# Mutations in a minibinder against a Bacteroidota acyl carrier protein

The binder covers a mostly helical surface of an acyl carrier protein from Bacteroidota, formed by the N-terminal helix and two later stretches of the chain. Tyrosines lie there among polar and charged side chains, and the 69-residue minibinder meets them with two helices.

Target sequence: MSQTDIYYRIRRILSFNFNVEDHGNLYTASLNNQLGLSPMELNLLLYHIEQSFNIKLKDGLETEVSSLNQLVSYVSHEVNRKNLN

Starting binder sequence: PNLEGMSPDEREQYLIKQERLVFLNNELASAQQQLKAEIESKKPDQARIEELKSAIAGLQGMIKEVEAE

Modelled complex:
């Protein structure tokens, strides 16, 4: 699965579940300060990502990613790792 | 139509691809402008500069992925 497909799926999750507008410059946006996600909402986002991609994200990831590009990079790495078996 | 190279499904996928490329290139241009503005500011934030460089590399990679499809 390409990083582009992963990015656009995460954008859809943000739009549908978190009322984030699906346009403009989101890739560089901070998850908290610019997208407005509370710590609780970030945890819910990670849960939606795990379900959507059928992956397990490490505990504490919410404290390690601050921007959407960092999150997309991490998810892309986990999706590709899972597919390597 | 065969010699034009595309079925209706192929033409739709091509248009989606072009729309993604336009969108990603607009994001890239915006990120590059943000990076330039941060570097030229009176008190550049090095952490933000690093984040913007990483985002630019990611956008460039995604554009190459879409172009290769």
């Amino acid at each position: 699965m390409s990083q582009t497909d992963i990015y656009y799926r995460i954008r859809r999750i943000l739009s549908f579940n978190f009322n984030v507008e699906d346009h403009g410059n989101l890739y560089t946006a901070s998850l908290n300060n610019q997208l407005g996600l509370s710590p609780m909402e970030l945890n819910l986002l990670l849960y939606h990502i795990e379900q959507s991609f059928n992956i397990k994200l490490k505990d504490g990831l919410e404290t390690e990613v601050s921007s959407l590009n960092q999150l997309v990079s991490y998810v892309s790495h986990e999706v590709n790792r899972k597919n390597l078996n | 139509p065969n010699l034009e190279g595309m079925s209706p499904d192929e033409r739709e996928q091509y248009l989606i691809k072009q729309e993604r490329l336009v969108f990603l290139n607009n994001e890239l241009a915006s990120a590059q402008q943000q990076l330039k503005a941060e570097i030229e500011s009176k008190k550049p934030d090095q952490a933000r500069i690093e984040e913007l460089k990483s985002a630019i590399a990611g956008l460039q990679g995604m554009i190459k992925e879409v172009e290769a499809e």

All structures and changes in binding described here are computed, and none is measured. Each round mutates the running best, and mutations are carried forward only where stated.

## Round 1: glutamate 51 to asparagine

Glu51, on the binder's second helix, hydrogen bonds to target Ser66. Carrying asparagine here, the modelled complex appears more stable than the starting design, and the mutation is kept. Asn51 hydrogen bonds to target Ser67, Asn69 and Gln70, probably because a neutral amide, both donor and acceptor, suits this polar patch.

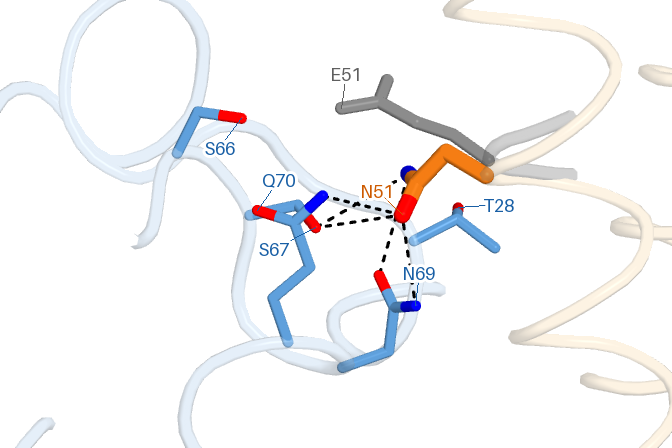
Glutamate 51 to asparagine, with the old side chain gray, the new one orange, and target Thr28, Ser66, Ser67, Asn69 and Gln70 blue. The close-ups each come from a single predicted structure, whose polar contacts are dashed; the description keeps to bonds found in a majority of the models.

## Round 2: glycine 58 to isoleucine and methionine 62 to leucine

On the second helix, Gly58 grazes target Gln3 and Tyr27, while Met62 packs against target Gln3, Thr4, Tyr7 and Tyr27 and makes a backbone hydrogen bond to Thr4. Once both mutations are made, the predicted interaction is severely undermined. No reliable pose emerges. Crowding at 58 or a poorer fit at 62 could be responsible.

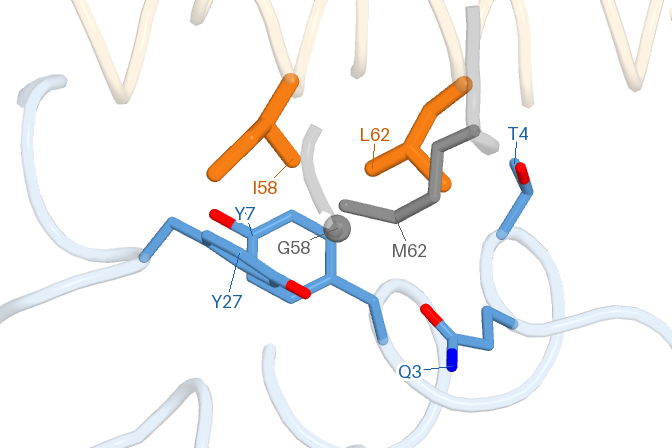
Glycine 58 to isoleucine and methionine 62 to leucine, with target Gln3, Thr4, Tyr7 and Tyr27.

## Round 3: phenylalanine 23 to tyrosine

Phe23, on the binder's first helix, rests against target Tyr8 and Arg11. Provided tyrosine is present, the binder's grip is expected to hold. Tyr23 only brushes target Tyr8, suggesting that the ring's packing contributes little.

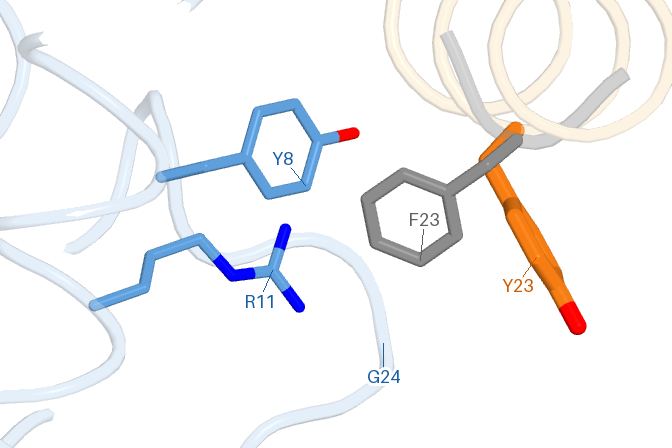
Phenylalanine 23 to tyrosine, with target Tyr8, Arg11 and Gly24.

## Round 4: asparagine 26 to arginine and glutamate 69 to leucine

Asn26, on the first helix, grazes target Asn25, and the binder's terminal Glu69 has no lasting contact. The binder bearing both mutations outperforms the running best in the prediction, and both are kept. Arg26 just reaches target Gly24, and Leu69 remains free. Binder Glu27 gains packing against Gly24 but loses its salt bridge to target Arg11, and binder Glu65 leaves target Ser2. These contacts do not explain the gain, and neither mutation can be credited alone.

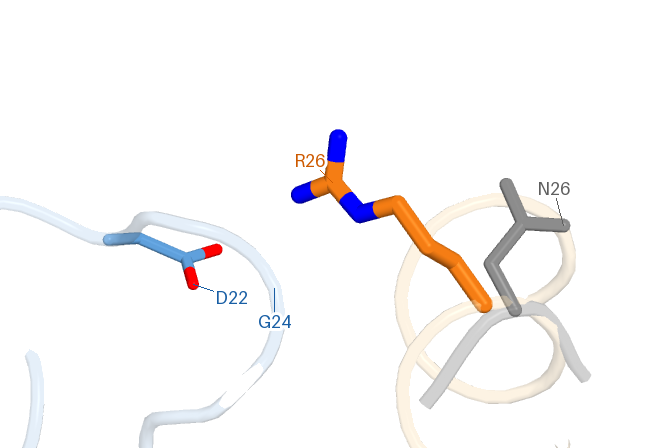
Asparagine 26 to arginine, with target Asp22 and Gly24.

## Round 5: leucine 59 to valine

Leu59, on the second helix, lies against target Tyr27. The call for valine is that predicted binding is down. Val59 still meets the ring, but its shorter side chain probably covers it less well.

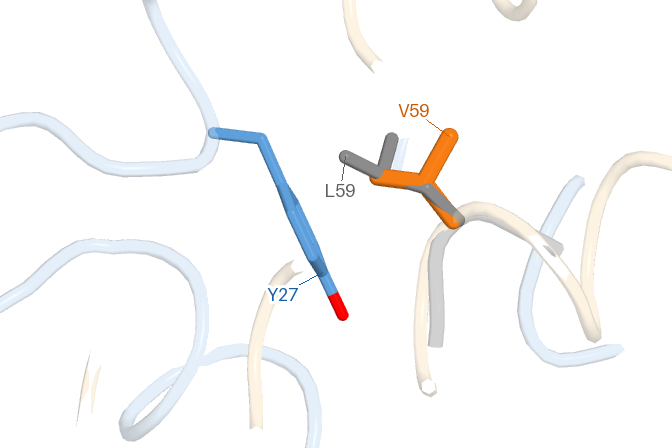
Leucine 59 to valine, with target Tyr27.

## Round 6: methionine 62 to histidine and glutamate 65 to arginine

Binder Met62 sits among target Gln3, Thr4, Tyr7 and Tyr27. One turn along, Glu65 touches Gln3 and hydrogen bonds to the side chain and backbone of Thr4. Carrying both mutations, the modelled complex appears far less stable than the running best. The binder cannot be placed with confidence, and the effects of the polar ring and the charge reversal cannot be separated.

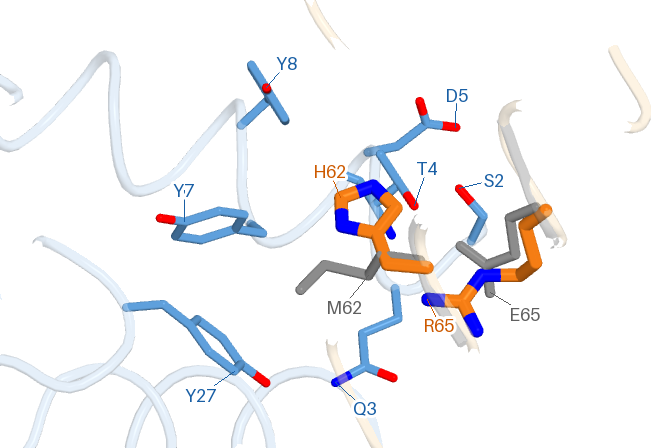
Methionine 62 to histidine and glutamate 65 to arginine, laid onto the earlier pose, with target Gln3, Thr4, Tyr7 and Tyr27.

## Round 7: glycine 58 to valine

Binder Gly58 makes only glancing contact with target Gln3 and Tyr27. Once valine is introduced, the predicted interaction is undermined. Val58 packs against both, and other contacts form, but the backbone hydrogen bonds linking binder Met62 and Glu65 to target Thr4 disappear, as does the bond from binder Asn51 to target Gln70. The added bulk may displace the second helix.

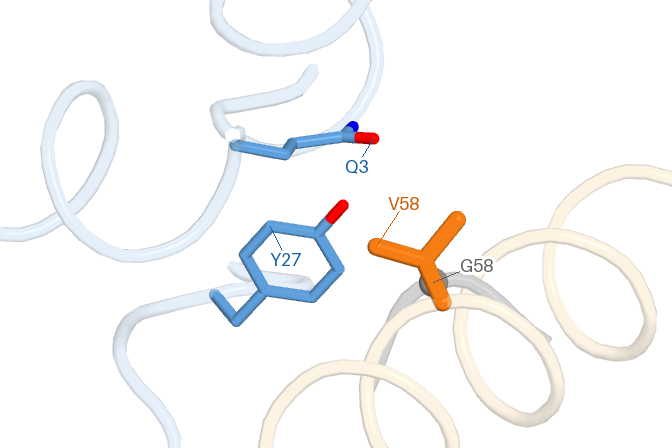
Glycine 58 to valine, with target Gln3 and Tyr27.

## Round 8: glutamate 65 to threonine

Binder Glu65 leans on target Gln3 and hydrogen bonds to Thr4. Provided threonine is present, the binder's hold is expected to loosen greatly. Thr65 merely skims target Ser2, and contacts gained by the first helix do not compensate. Threonine probably lacks the reach and charge to engage the start of the target's N-terminal helix.

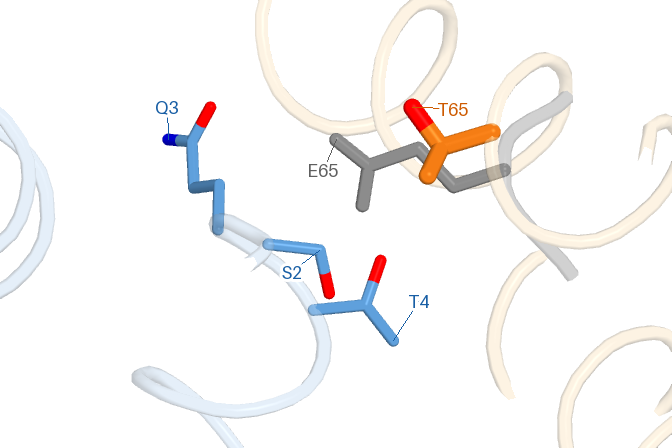
Glutamate 65 to threonine, with target Ser2, Gln3 and Thr4.

## Round 9: arginine 20 to lysine

Arg20, on the first helix, forms a salt bridge with target Asp5 and lies against Tyr8. For lysine, the call is that predicted binding is flat. Lys20 keeps the Tyr8 contact without the salt bridge, which therefore seems dispensable.

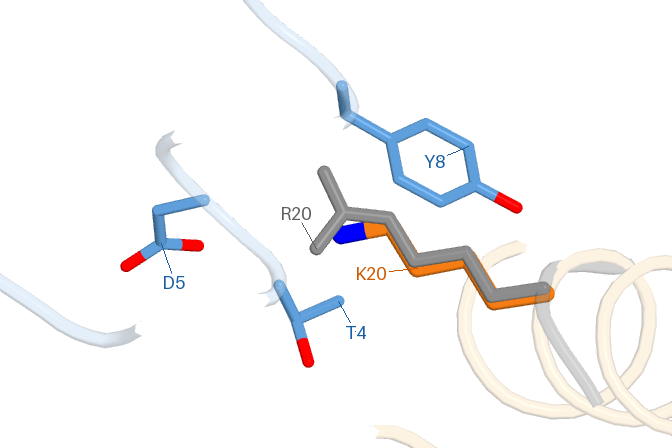
Arginine 20 to lysine, with target Thr4, Asp5 and Tyr8.

## Round 10: phenylalanine 23 to aspartate

In the running best, binder Phe23 only brushes target Tyr8, Arg11 and Asp22. The binder bearing aspartate is predicted to outperform the running best, and the mutation is kept. Asp23 hydrogen bonds to Tyr8 and forms a salt bridge with Arg11. Binder Glu27 regains its own bridge to Arg11, though it stops packing against target Tyr7, and binder Asn51 releases target Gln70. Charge pairing apparently serves this spot better than a loosely seated ring.

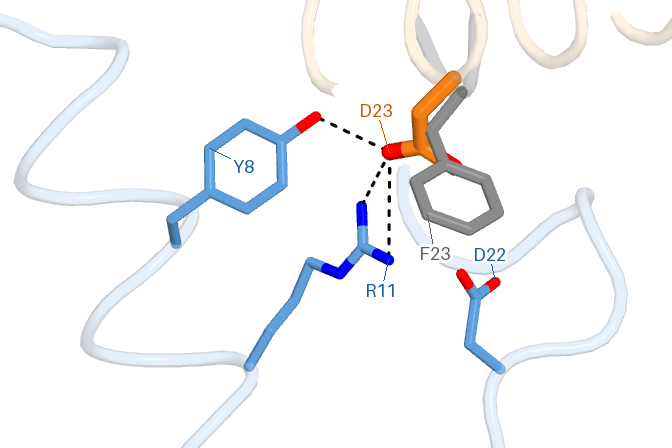
Phenylalanine 23 to aspartate, with target Tyr8, Arg11 and Asp22.

## Round 11: arginine 20 to glutamine and serine 54 to glutamine

Binder Arg20 contacts target Asp5 and Tyr8, near the like charge of target Arg12. Ser54, on the second helix, grazes target Asn69. Carrying both glutamines, the modelled complex appears about as stable as the running best. Gln20 retains Tyr8, and Gln54 finds no steady partner. Binder Asn51 regains its hydrogen bond to target Gln70, while binder Ser30 loses its bond to target Asn25. Both mutated positions seem tolerant, although opposing effects could cancel.

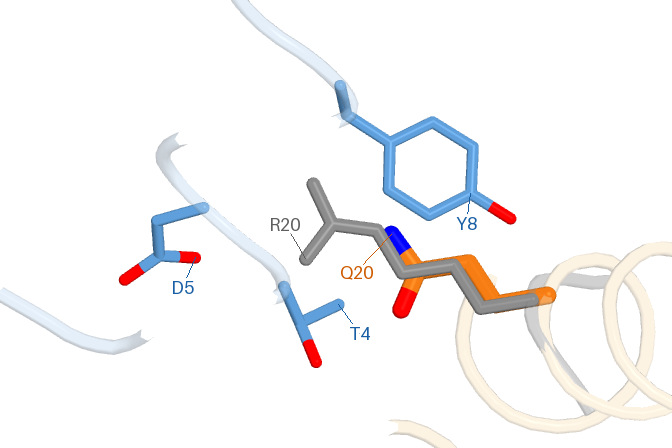
Arginine 20 to glutamine, with target Thr4, Asp5 and Tyr8.

## Round 12: glutamine 34 to leucine and methionine 62 to serine

Gln34, on the first helix, lightly touches target Asn25 and Thr28, while binder Met62 nestles against target Gln3, Thr4, Tyr7 and Tyr27. Once both mutations are made, the predicted interaction is badly undermined. No trustworthy pose results. Losing methionine's packing is the likelier cause, though this round does not isolate it.

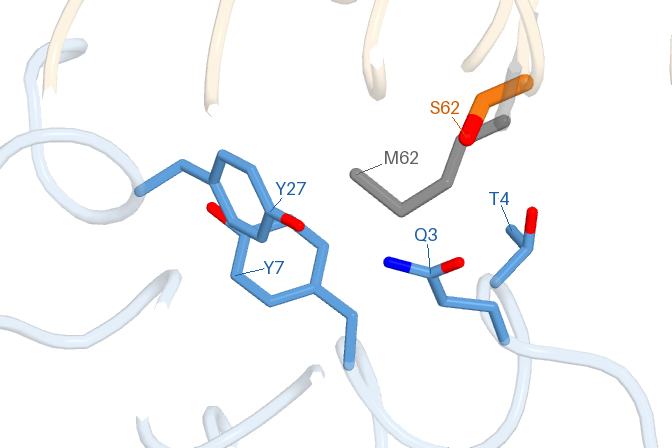
Methionine 62 to serine, laid onto the earlier pose, with target Gln3, Thr4, Tyr7 and Tyr27.

## Round 13: leucine 24 to threonine

Leu24, on the first helix, covers target Tyr7 and Tyr8. Provided threonine is present, the binder's hold is expected to loosen. Thr24 hydrogen bonds to Tyr8, but the packing is gone, along with the salt bridge from binder Glu27 to target Arg11. A polar bond seems a poor substitute for nonpolar contact with these rings.

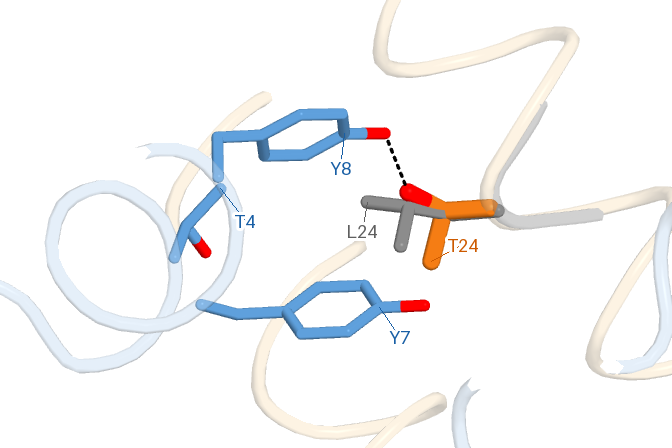
Leucine 24 to threonine, with target Thr4, Tyr7 and Tyr8.

## Round 14: alanine 55 to tryptophan

Ala55, on the second helix, fits against target Tyr27 and Asn69. The binder bearing tryptophan is predicted to underperform the running best by a wide margin. Trp55 additionally reaches target Tyr7, Thr28 and Leu68 and hydrogen bonds to the Tyr27 backbone. However, binder Glu27 loses its bonds to the backbone of target Leu26 and Tyr27, and binder Asn51 loses target Ser67. The large ring probably displaces polar contacts worth more than those it adds.

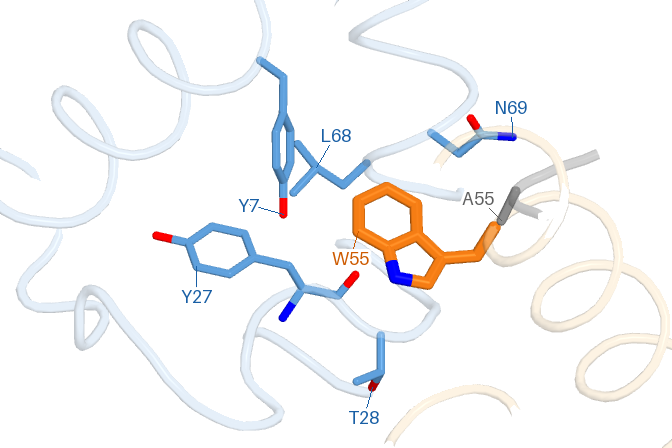
Alanine 55 to tryptophan, with target Tyr7, Tyr27, Thr28, Leu68 and Asn69.

## Round 15: arginine 20 to glutamate and glutamate 27 to methionine

Binder Arg20 contacts target Asp5 and Tyr8. Glu27, also on the first helix, pairs with target Arg11 and hydrogen bonds to target Tyr7 and the backbone of Leu26 and Tyr27. The call for these mutations is that predicted binding is sharply down. Glu20 keeps only Tyr8, and Met27 packs against Tyr7, which binder Leu24 loses. Removing the Glu27 network is the probable cause, although an acid near target Asp5 may contribute.

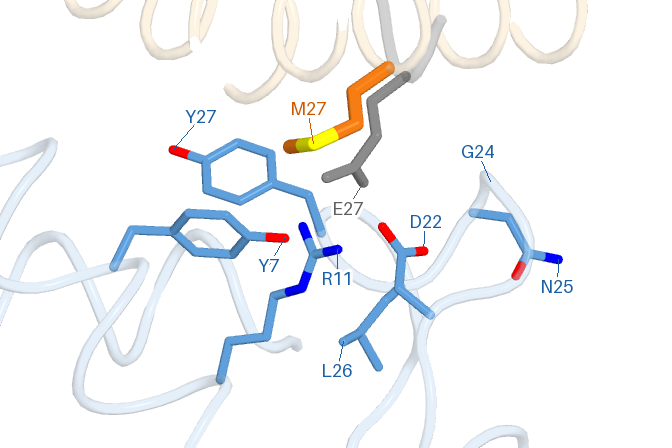
Glutamate 27 to methionine, with target Tyr7, Arg11, Leu26 and Tyr27.

## Round 16: arginine 20 to leucine and methionine 62 to glutamate

Binder Arg20 meets target Asp5 and Tyr8, and binder Met62 meets target Gln3, Thr4, Tyr7 and Tyr27. Carrying both mutations, the modelled complex appears much less stable than the running best. Its arrangement is uncertain. Burying a charge beside the tyrosines is plausibly costly, but a contribution from Leu20 cannot be excluded.

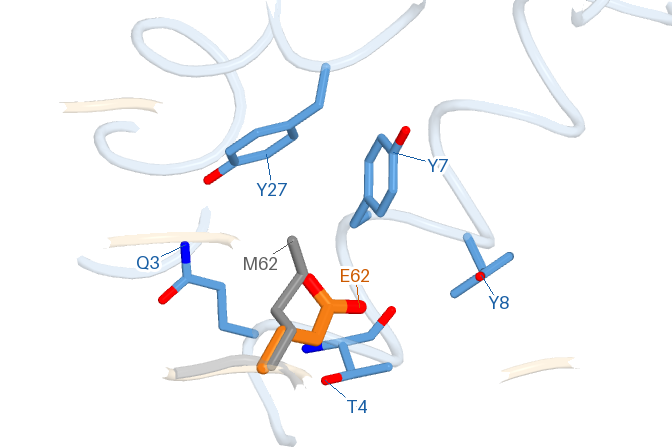
Methionine 62 to glutamate, laid onto the earlier pose, with target Gln3, Thr4, Tyr7, Tyr8 and Tyr27.

## Round 17: methionine 62 to asparagine

Binder Met62, spanning target Gln3, Thr4, Tyr7 and Tyr27, now changes alone. Once asparagine is introduced, the predicted interaction is greatly undermined. Asn62 touches and hydrogen bonds to Thr4 but loses Gln3 and both tyrosines, and binder Asn51 loses its bonds to target Ser67 and Asn69. The site appears to need a long, flexible, nonpolar side chain, consistent with the paired mutations here.

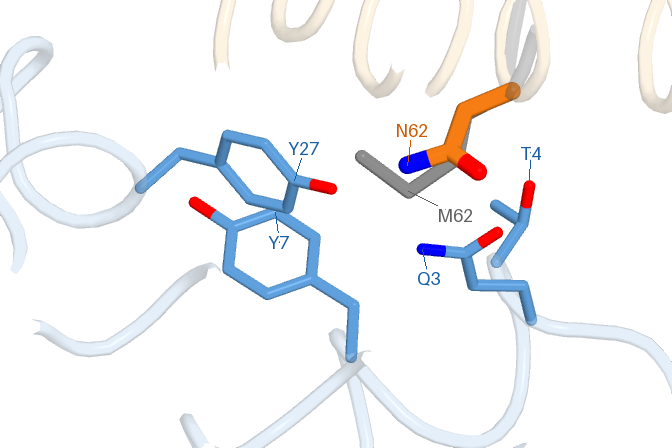
Methionine 62 to asparagine, with target Gln3, Thr4, Tyr7 and Tyr27.

## Round 18: aspartate 23 to methionine

Binder Asp23 hydrogen bonds to target Tyr8 and pairs with Arg11. Provided methionine is present, the binder's hold is expected to loosen. Met23 packs against both residues without either polar interaction, supporting the inference that this position benefits from a carboxylate.

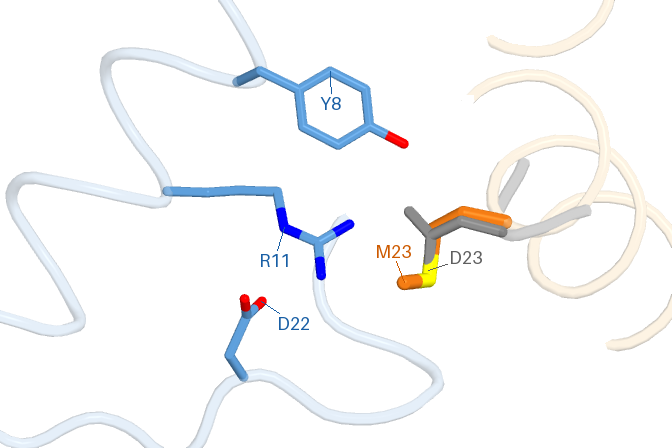
Aspartate 23 to methionine, with target Tyr8, Arg11 and Asp22.

## Round 19: arginine 20 to lysine

Now alongside Asp23, binder Arg20 still pairs with target Asp5 and rests on Tyr8, near Arg12. The binder bearing lysine is predicted to perform like the running best. Lys20 retains only Tyr8, and binder Asn51 regains target Gln70. Again the salt bridge seems to add little.

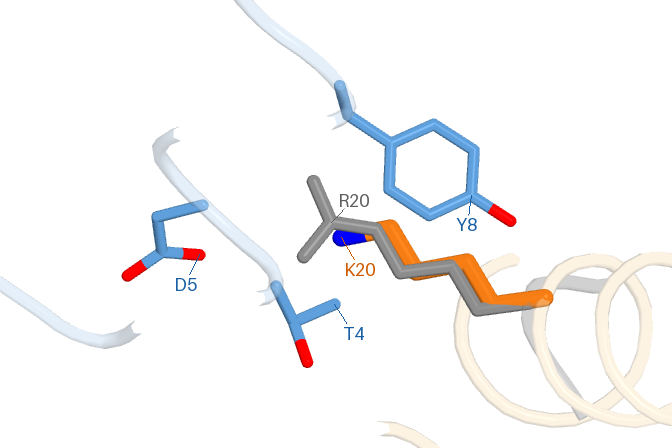
Arginine 20 to lysine, with target Thr4, Asp5 and Tyr8.

## The resulting design

The overall best is the round 10 design, predicted to bind far better than the start. It carries glutamate 51 to asparagine, asparagine 26 to arginine, glutamate 69 to leucine and phenylalanine 23 to aspartate.

Final binder sequence: PNLEGMSPDEREQYLIKQERLVDLNRELASAQQQLKAEIESKKPDQARIENLKSAIAGLQGMIKEVEAL

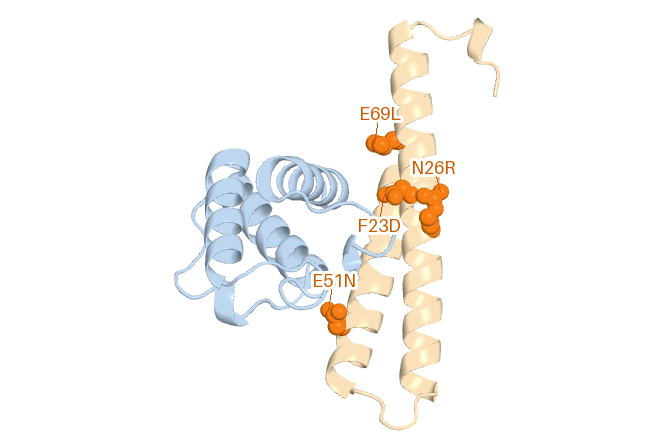
The whole final complex, with the target pale blue, the binder pale orange, and side chains differing from the start as orange spheres.

## What this target wants from a binder

The predictions favor fitted nonpolar side chains over the target's tyrosines: binder Met62 against Tyr7 and Tyr27, Leu59 against Tyr27, and Leu24 against Tyr7 and Tyr8. Around these, they favor an acid at binder position 23 for target Arg11, glutamate at 65 for target Thr4, and asparagine at 51 for target Ser67 and Asn69. Binder Glu27, which reaches both Arg11 and the target's backbone, also seems worth preserving, although it is never mutated alone.

Binder position 20 tolerates lysine and probably glutamine, whereas 55 and 58 are best left small. The predictions disfavor bulk at those two close approaches, shorter or polar replacements for the methionine and leucines, and new contacts gained at the expense of existing hydrogen bonds to the target's backbone.